User: The target is a bacterial VOC family protein.

Target sequence: MIDHFEIKVVAFEECRVFYKNVLEPLGIELKWSDENAAGFGLSSEPNVRFLIEKGVSNSKCHIAFSASNKLQVSAFHQAGLSLGGKCNGKPGLRKHYAPNYYAAFLIDPEGNNVESVVYL

Starting nanobody: QVQLVESGGGLVQAGGSLRLSCAASGFTNIFLILYWYRQAPGKEREWVAAILLSASQTEYADSVKGRFTISRDNAKNTVYLQMNSLKPEDTAVYYCYVFNREQYWGQGTQVTVSA

Backbone model:
């Protein structure tokens, strides 16, 4: 499937803090960073799967990160709100997507729609 | 330093109750999820219950719903597992578990339910 994905952000430091904190409850950790880029991946792997890079932001995107349970979806959402992220959908079922689709949505500091999802 | 310490295990007759405790220290993350797992002899560890500490939101395995309650002491870094209507099949070593950049497991506490 997708091996890795990268977005460009203007507010790099703010985005780095945001993603570090909202992804940690999902078992996704900051693997490396310098002043221009940061790479994230599963704590169980050495690989980087998601990256942010300082630069000119173009189109806003939608990214969904896998969760293992509903509590991780809730923790993701709470962490984002505590960092000045905006709610774009509270933790809950989205039956119109799929019968067991449980998700939450945030707007990151760059305006991207960021989701965490688990199929119950 | 991160530490997880279970206590409260013991021998109980079927239908009885026990309350397990997990003392968690060294964690500064307020969006932490604490899990209880159990492992019966010769079986894989299985998830039992979990709590999101910041919201006291809880989840349970189907096998324990309605019998077990996970909770947190508001004033302490202690999570409880209240186990009611215990069955012989609940016999296991019970572990508390936290993921915070790494996996952290407690030492385990033995629960034995006699027929």
């Amino acid at each position: 499937m997708i091996d890795h994905f990268e977005i460009k952000v203007v507010a790099f430091e703010e985005c780095r803090v945001f993603y570090k904190n909202v992804l940690e409850p999902l078992g996704i950790e900051l693997k490396w960073s310098d002043e221009n880029a940061a790479g994230f991946g599963l704590s169980s792997e050495p690989n980087v799967r998601f990256l942010i890079e300082k630069g000119v932001s173009n189109s806003k995107c939608h990214i969904a990160f896998s969760a293992s349970n509903k509590l991780q979806v809730s923790a993701f959402h709470q962490a984002g709100l505590s960092l000045g992220g905006k709610c774009n959908g509270k933790p809950g079922l989205r039956k119109h997507y799929a019968p067991n689709y449980y998700a939450a949505f945030l707007i990151d500091p760059e305006g991207n729609n960021v989701e965490s999802v688990v199929y119950l | 330093q991160v530490q997880l310490v279970e206590s409260g295990g013991g021998l109980v007759q079927a239908g009885g109750s026990l309350r397990l405790s997990c003392a968690a220290s060294g964690f500064t993350n307020i969006f932490l999820i604490l899990y209880w797992y159990r492992q019966a002899p010769g079986k894989e560890r299985e998830w039992v219950a979990a709590i999101l500490l910041s919201a006291s939101q809880t989840e349970y395995a189907d096998s324990v719903k309605g019998r077990f309650t996970i909770s947190r002491d508001n004033a302490k870094n202690t999570v409880y597992l209240q186990m009611n209507s215990l069955k012989p099949e609940d016999t296991a070593v019970y572990y508390c578990y936290v993921f915070n950049r790494e996996q952290y497991w407690g030492q385990g506490t033995q629960v034995t339910v006699s027929a």

Reply: All structures and binding effects discussed here are computed, not measured.

User: Numbering the nanobody sequentially, round one is I33T with L52I. What happens?

Reply: Binder Ile33 in CDR1 packs against target Leu71 and Gln72, and binder Leu52 in CDR2 against target Leu71, Ser74 and Ala75. Predicted affinity falls sharply, so the starting design remains the parent. No reliable bound structure emerges. Shrinking one side chain and moving the other's branch point may spoil the fit around Leu71.

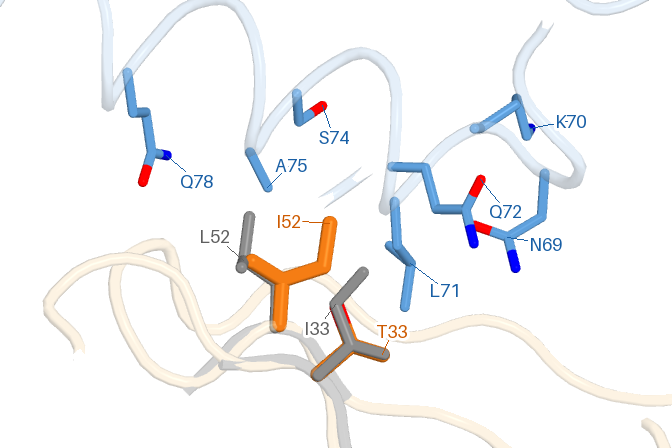
I33T and L52I overlaid on the parent's pose near target Leu71 and Gln72, with old side chains gray, new ones orange and target residues blue. Each close-up shows one of several predicted models, with close polar atoms joined by dashes; the discussion ignores those that don't recur across predictions.

User: What about Y35T, A50E and S54N?

Reply: Binder Tyr35 hydrogen-bonds to target Asn69, Ala50 grazes target Leu71, and Ser54 hydrogen-bonds to target Gln78. The set is strongly disfavored by the calculation and is dropped. The binder's position becomes uncertain, perhaps because threonine cannot reach Asn69 or glutamate puts charge beside a leucine.

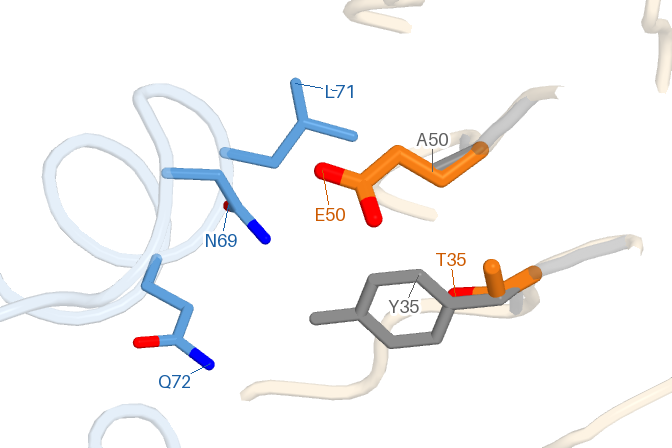
A50E and Y35T overlaid on the parent's pose by target Asn69, Leu71 and Gln72.

User: And A55Q with R101Y?

Reply: Binder Ala55 only brushes target Gln78, while Arg101 in CDR3 lightly contacts target Glu24, Glu29 and Ser43. Computed binding goes down steeply, and the parent stays. No convincing complex forms. Such faint contacts explain little, though removing a positive charge near glutamates could matter.

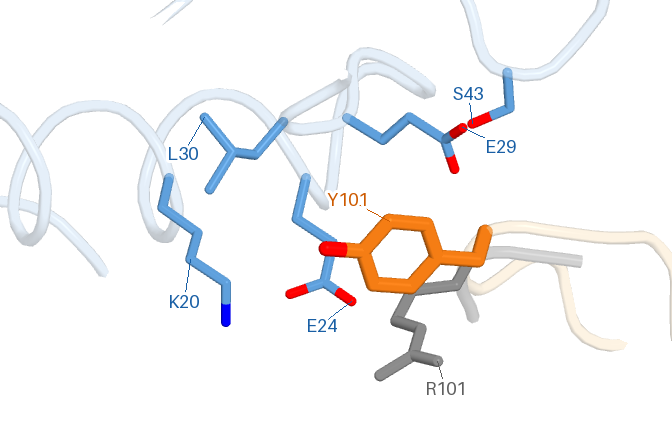
R101Y overlaid on the parent's pose near target Glu24, Glu29 and Ser43.

User: How do F31L and E59S fare?

Reply: Binder Phe31 lies against Gln78, Ala79 and Ser82 on a target helix. Binder Glu59 packs on target Lys70 and Leu71 and forms a salt bridge with the lysine. The pair is expected to hurt badly and is discarded. Placement is unreliable, plausibly because serine cannot keep the salt bridge, though leucine may contribute.

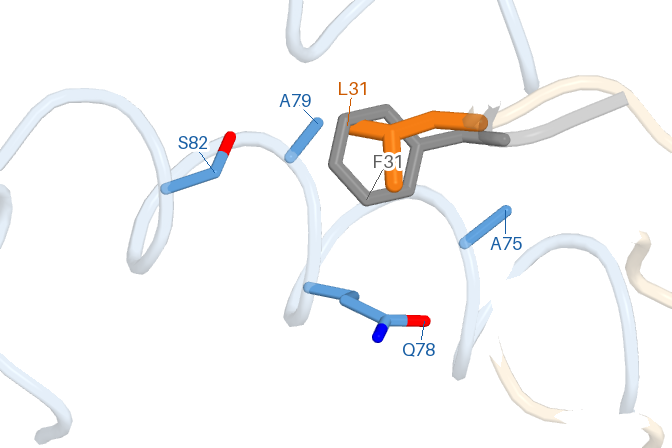
F31L beside target Gln78, Ala79 and Ser82.

User: What if F31I accompanies A55Q?

Reply: Binder Phe31 and Ala55 both meet target Gln78, the alanine only faintly. Predicted affinity drops a long way, leaving the parent unchanged. The model finds no dependable pose. A55Q has now appeared in two large losses, so glutamine may crowd this edge, but it has not been tested alone.

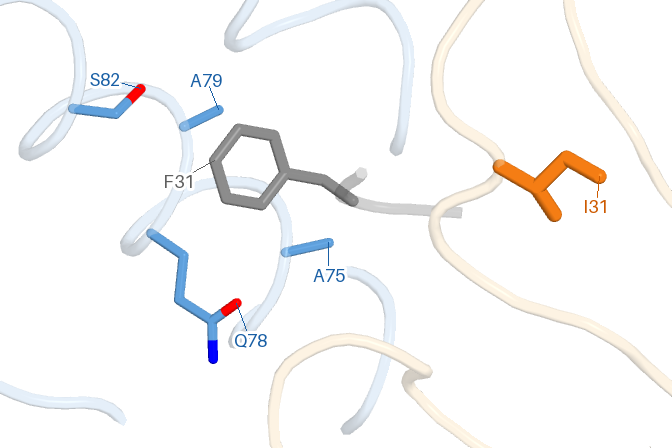
F31I overlaid on the parent's pose near target Gln78, Ala79 and Ser82.

User: Next, F31Y and Y35W?

Reply: Binder Phe31 covers the target helix around Ala79, and Tyr35 bonds to Asn69 in a target loop. These substitutions are expected to reduce affinity greatly, and neither is kept. The bound arrangement is unresolved. Tryptophan is bulkier and lacks tyrosine's hydroxyl, making it a plausible but unproven cause.

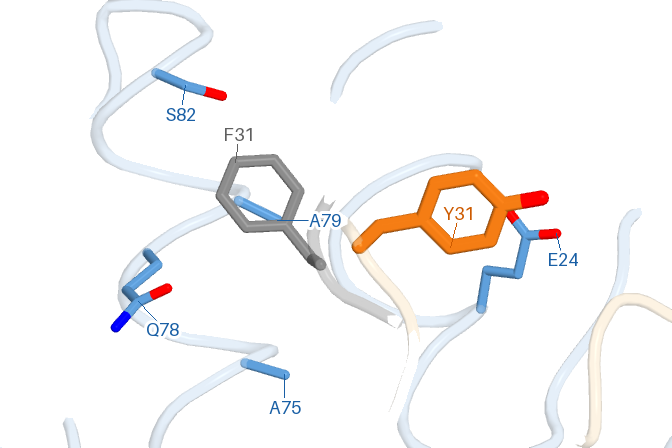
F31Y overlaid on the parent's pose near target Gln78, Ala79 and Ser82.

User: What does F31I do with F99T?

Reply: Binder Phe31 rests on target Gln78, Ala79 and Ser82, and Phe99 in CDR3 on target Gly27 and Ser43. Computed binding is essentially unchanged, so the parent stands. Ile31 packs on target Ala75, Gln78 and Ala79, Thr99 makes no lasting contact, and binder Asn29 gains a hydrogen bond to target Glu24. Neither ring seems indispensable, which adds suspicion to A55Q in round five.

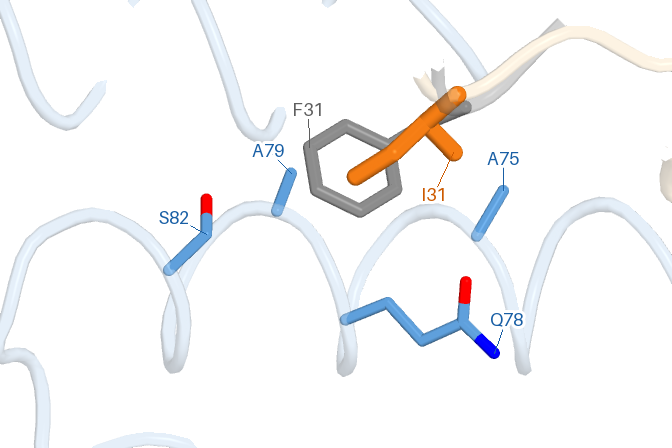
F31I beside target Ala75, Gln78, Ala79 and Ser82.

User: How about N29Y, Q57E and F99H?

Reply: Binder Asn29 skims target Glu24, Gln57 packs on target Leu71 and hydrogen-bonds to Ser74, and Phe99 meets target Gly27 and Ser43. Predicted affinity rises, and this becomes the parent. Tyr29 packs on target Asn21, Glu24 and Pro25 and hydrogen-bonds to the Asn21 backbone. Glu57 keeps the Ser74 bond, while His99 just reaches Ser43. The ring's broader hold on another helix may explain the gain, although it is not isolated.

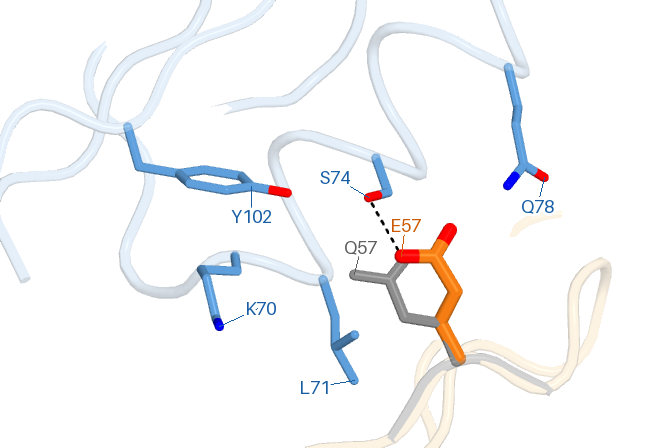
Q57E near target Lys70, Leu71, Ser74 and Gln78.

User: And E102R with Q103D?

Reply: Neither Glu102 nor Gln103, in the binder's CDR3, touches the target consistently. The pair is favored by the calculation and carries forward. The new side chains also stay clear of the target, while binder Glu57 gains packing on target Leu71. Direct contacts don't explain this result; loop shape or overall charge might.

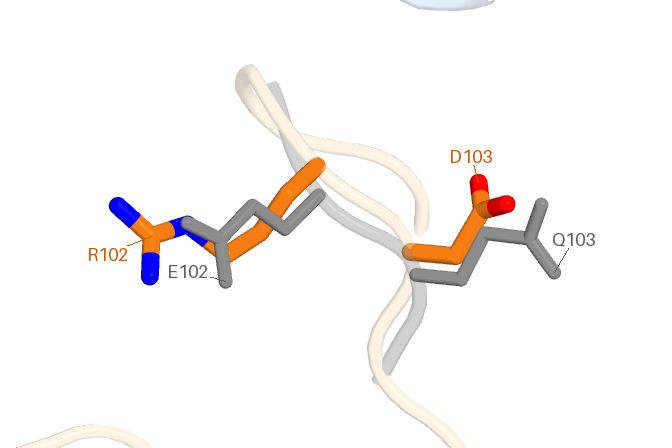
E102R and Q103D, with no target residue close enough to draw.

User: What comes of F31E, Y35S and E57Y?

Reply: Binder Phe31 packs around target Ala79, Tyr35 now hydrogen-bonds to target Asn69 and Gln72, and Glu57 contacts target Leu71 and Ser74. Computed binding goes down heavily, so the parent is retained. There is no trustworthy pose. Charge on a packing surface and a serine too short for Tyr35's bonds are both plausible costs.

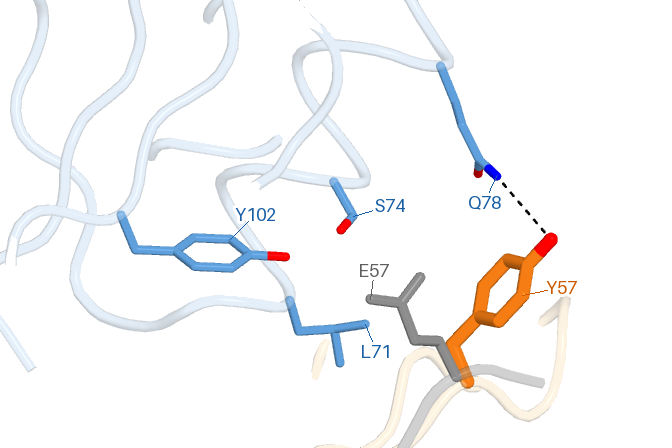
E57Y near target Leu71, Ser74 and Gln78.

User: Then F31R, Y35L and I51T?

Reply: Binder Phe31 sits on the target helix, Tyr35 bonds to target Asn69 and Gln72, and Ile51 grazes target Leu71. The combination is expected to hurt severely and is set aside. Docking is ambiguous. Leucine cannot make those hydrogen bonds, and arginine may suit the helix surface poorly.

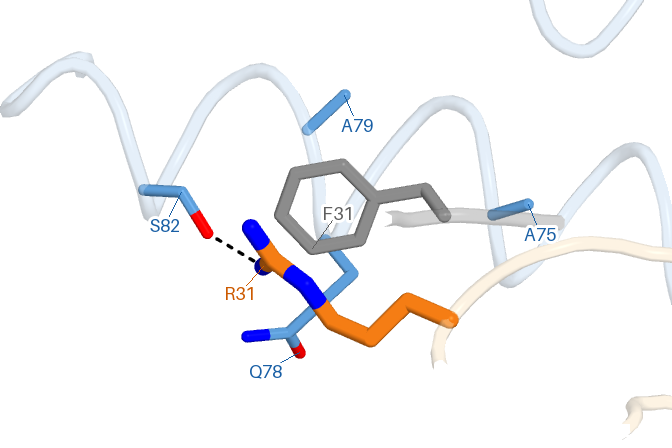
F31R beside target Gln78, Ala79 and Ser82.

User: What about I33L and N100S?

Reply: Binder Ile33 packs on target Leu71 and Gln72, and Asn100 hydrogen-bonds to target Glu24. Predicted affinity falls markedly, and the parent stays. Leu33 and Ser100 keep those contacts, but binder Glu57 loses its packing on Leu71, and the backbone of binder Arg101 loses a hydrogen bond to Glu24. A subtle shift may be responsible, though the contacts hardly explain so large a drop.

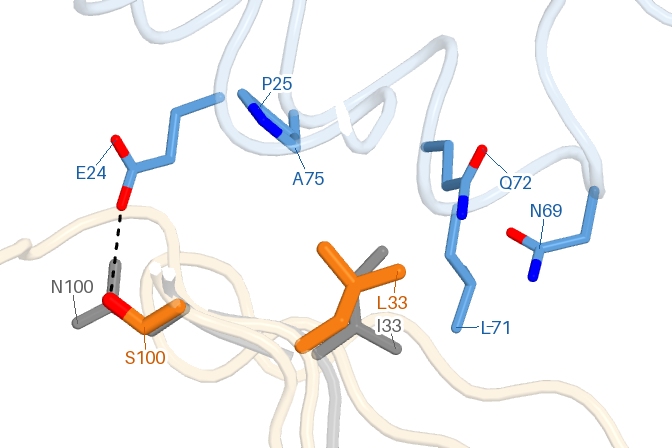
I33L and N100S near target Glu24, Leu71 and Gln72.

User: How do A50I, L52I and E59W do?

Reply: Binder Ala50, Leu52 and Glu59 all border target Leu71, with Glu59 also pairing with target Lys70. The calculation strongly disfavors the trio, which is not kept. The complex is poorly defined. Tryptophan cannot form the salt bridge, and added bulk probably crowds Leu71.

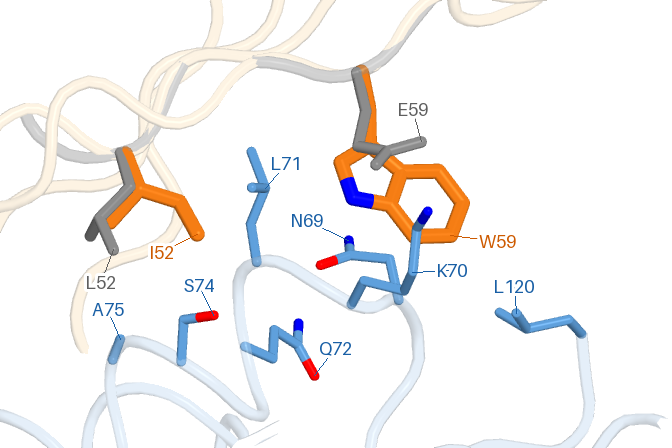
L52I and E59W overlaid on the parent's pose near target Lys70, Leu71 and Ser74.

User: And Y29R with H99Q?

Reply: Binder Tyr29 covers target Asn21, Glu24 and Pro25, and His99 now hydrogen-bonds to target Ser43. This is expected to reduce affinity substantially, so both stay as they were. No clear binding mode remains. Since position 99 has accepted quite different side chains, losing Tyr29's ring is the likelier cause.

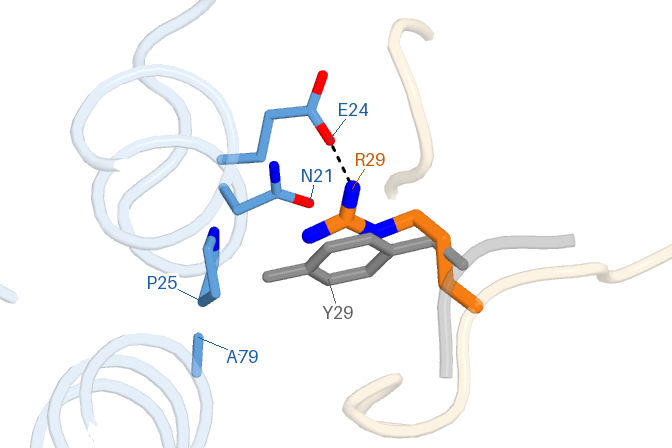
Y29R near target Asn21, Glu24 and Pro25.

User: What happens with F31Y and A55S?

Reply: Binder Phe31 packs on target Gln78, Ala79 and Ser82, and Ala55 brushes Gln78. The pair is expected to enhance affinity and gives the new parent. Tyr31 keeps the packing and adds a hydrogen bond to Ser82, while Ser55 remains peripheral. Binder Glu57 trades its packing on target Leu71 for a hydrogen bond to Gln78. The added bonds plausibly help, and tyrosine's fit here points toward Y35W as the trouble in round six.

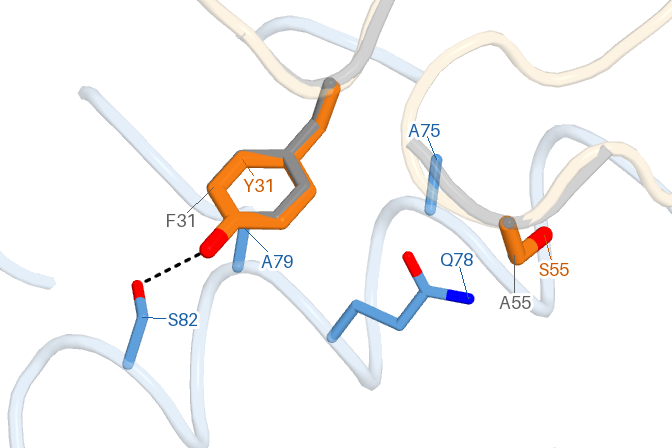
F31Y and A55S beside target Gln78, Ala79 and Ser82.

User: What about I33D with L52I?

Reply: Binder Ile33 and Leu52 both pack against target Leu71. Computed binding goes far down, and the parent holds. The model cannot settle on a pose. Aspartate would bury charge against a hydrophobic side chain, though L52I also recurs in large losses.

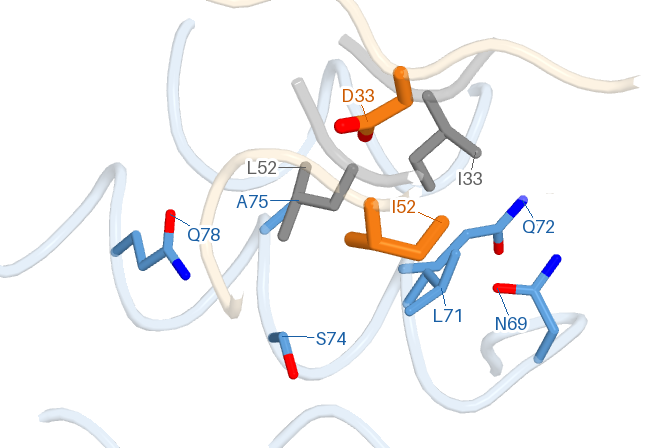
I33D and L52I overlaid on the parent's pose near target Leu71, Gln72 and Ala75.

User: And I33L, L52Y and E57R?

Reply: Binder Ile33 and Leu52 flank target Leu71, while Glu57 hydrogen-bonds to target Ser74 and Gln78. Predicted affinity plunges, so none is adopted. The interface cannot be placed reliably. Tyrosine may be too large, and arginine reverses a charge near target Lys70.

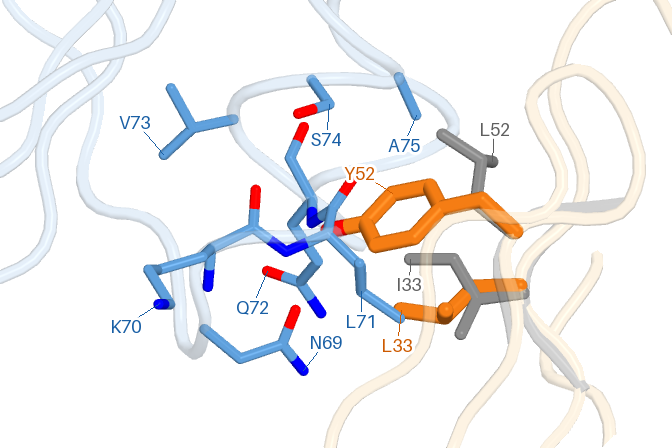
L52Y and I33L overlaid on the parent's pose near target Leu71, Ser74 and Ala75.

User: How do L52W and S54E fare?

Reply: Binder Leu52 packs on target Leu71, Ser74 and Ala75, and Ser54 hydrogen-bonds to target Gln78. They are expected to hurt considerably, and the parent is kept. No credible pose results. Both replacements are larger and may not fit against the helix.

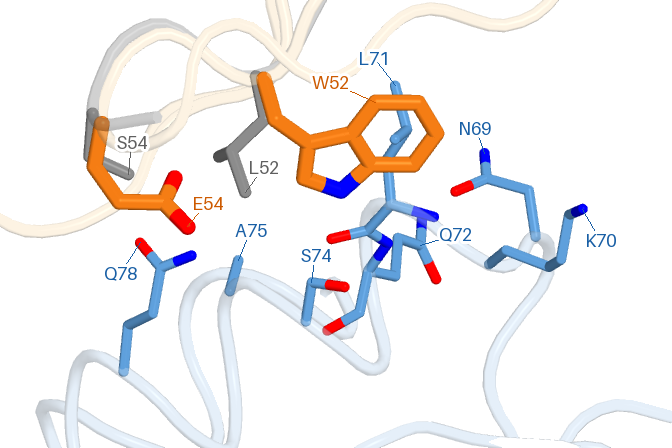
L52W and S54E overlaid on the parent's pose near target Leu71, Ala75 and Gln78.

User: Which design is best overall?

Reply: The one from round fifteen, carrying N29Y, F31Y, A55S, Q57E, F99H, E102R and Q103D. Its predicted affinity is far above the starting design's, with moderate confidence in the modelled interface.

Final sequence: QVQLVESGGGLVQAGGSLRLSCAASGFTYIYLILYWYRQAPGKEREWVAAILLSSSETEYADSVKGRFTISRDNAKNTVYLQMNSLKPEDTAVYYCYVHNRRDYWGQGTQVTVSA

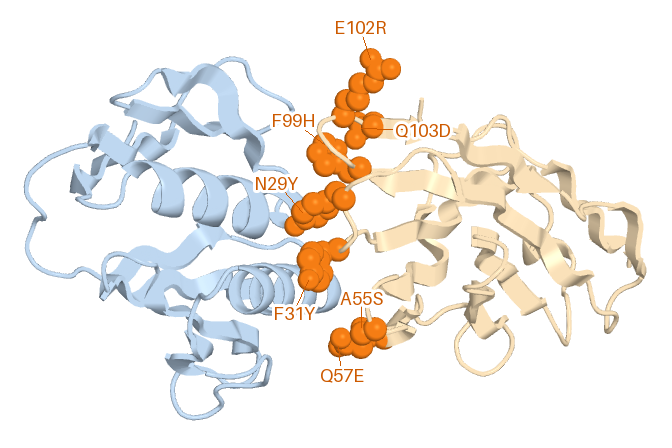
The final complex, with the target pale blue, the binder pale orange and side chains that differ from the start as orange spheres.

User: What does this target want from a binder?

Reply: The predictions favor a close hydrophobic fit around target Leu71, supplied by binder Ile33 and Leu52. Around it they favor polar partners: binder Tyr35 for target Asn69, acidic Glu59 for Lys70, small Ser54 for Gln78, and Glu57 for Ser74 and Gln78.

They also favor tyrosines that both pack and hydrogen-bond, with binder Tyr29 on target Asn21 through Pro25 and Tyr31 on Gln78, Ala79 and Ser82. Binder position 99 looks more flexible, and Arg101's backbone bonds to target Glu24 and Ser43.

The calculations argue against reshaping binder positions 33 and 52, replacing Tyr35 or Glu59, putting charge at 31, or placing glutamine at 55. Because substitutions always came in groups, each of these preferences remains an inference.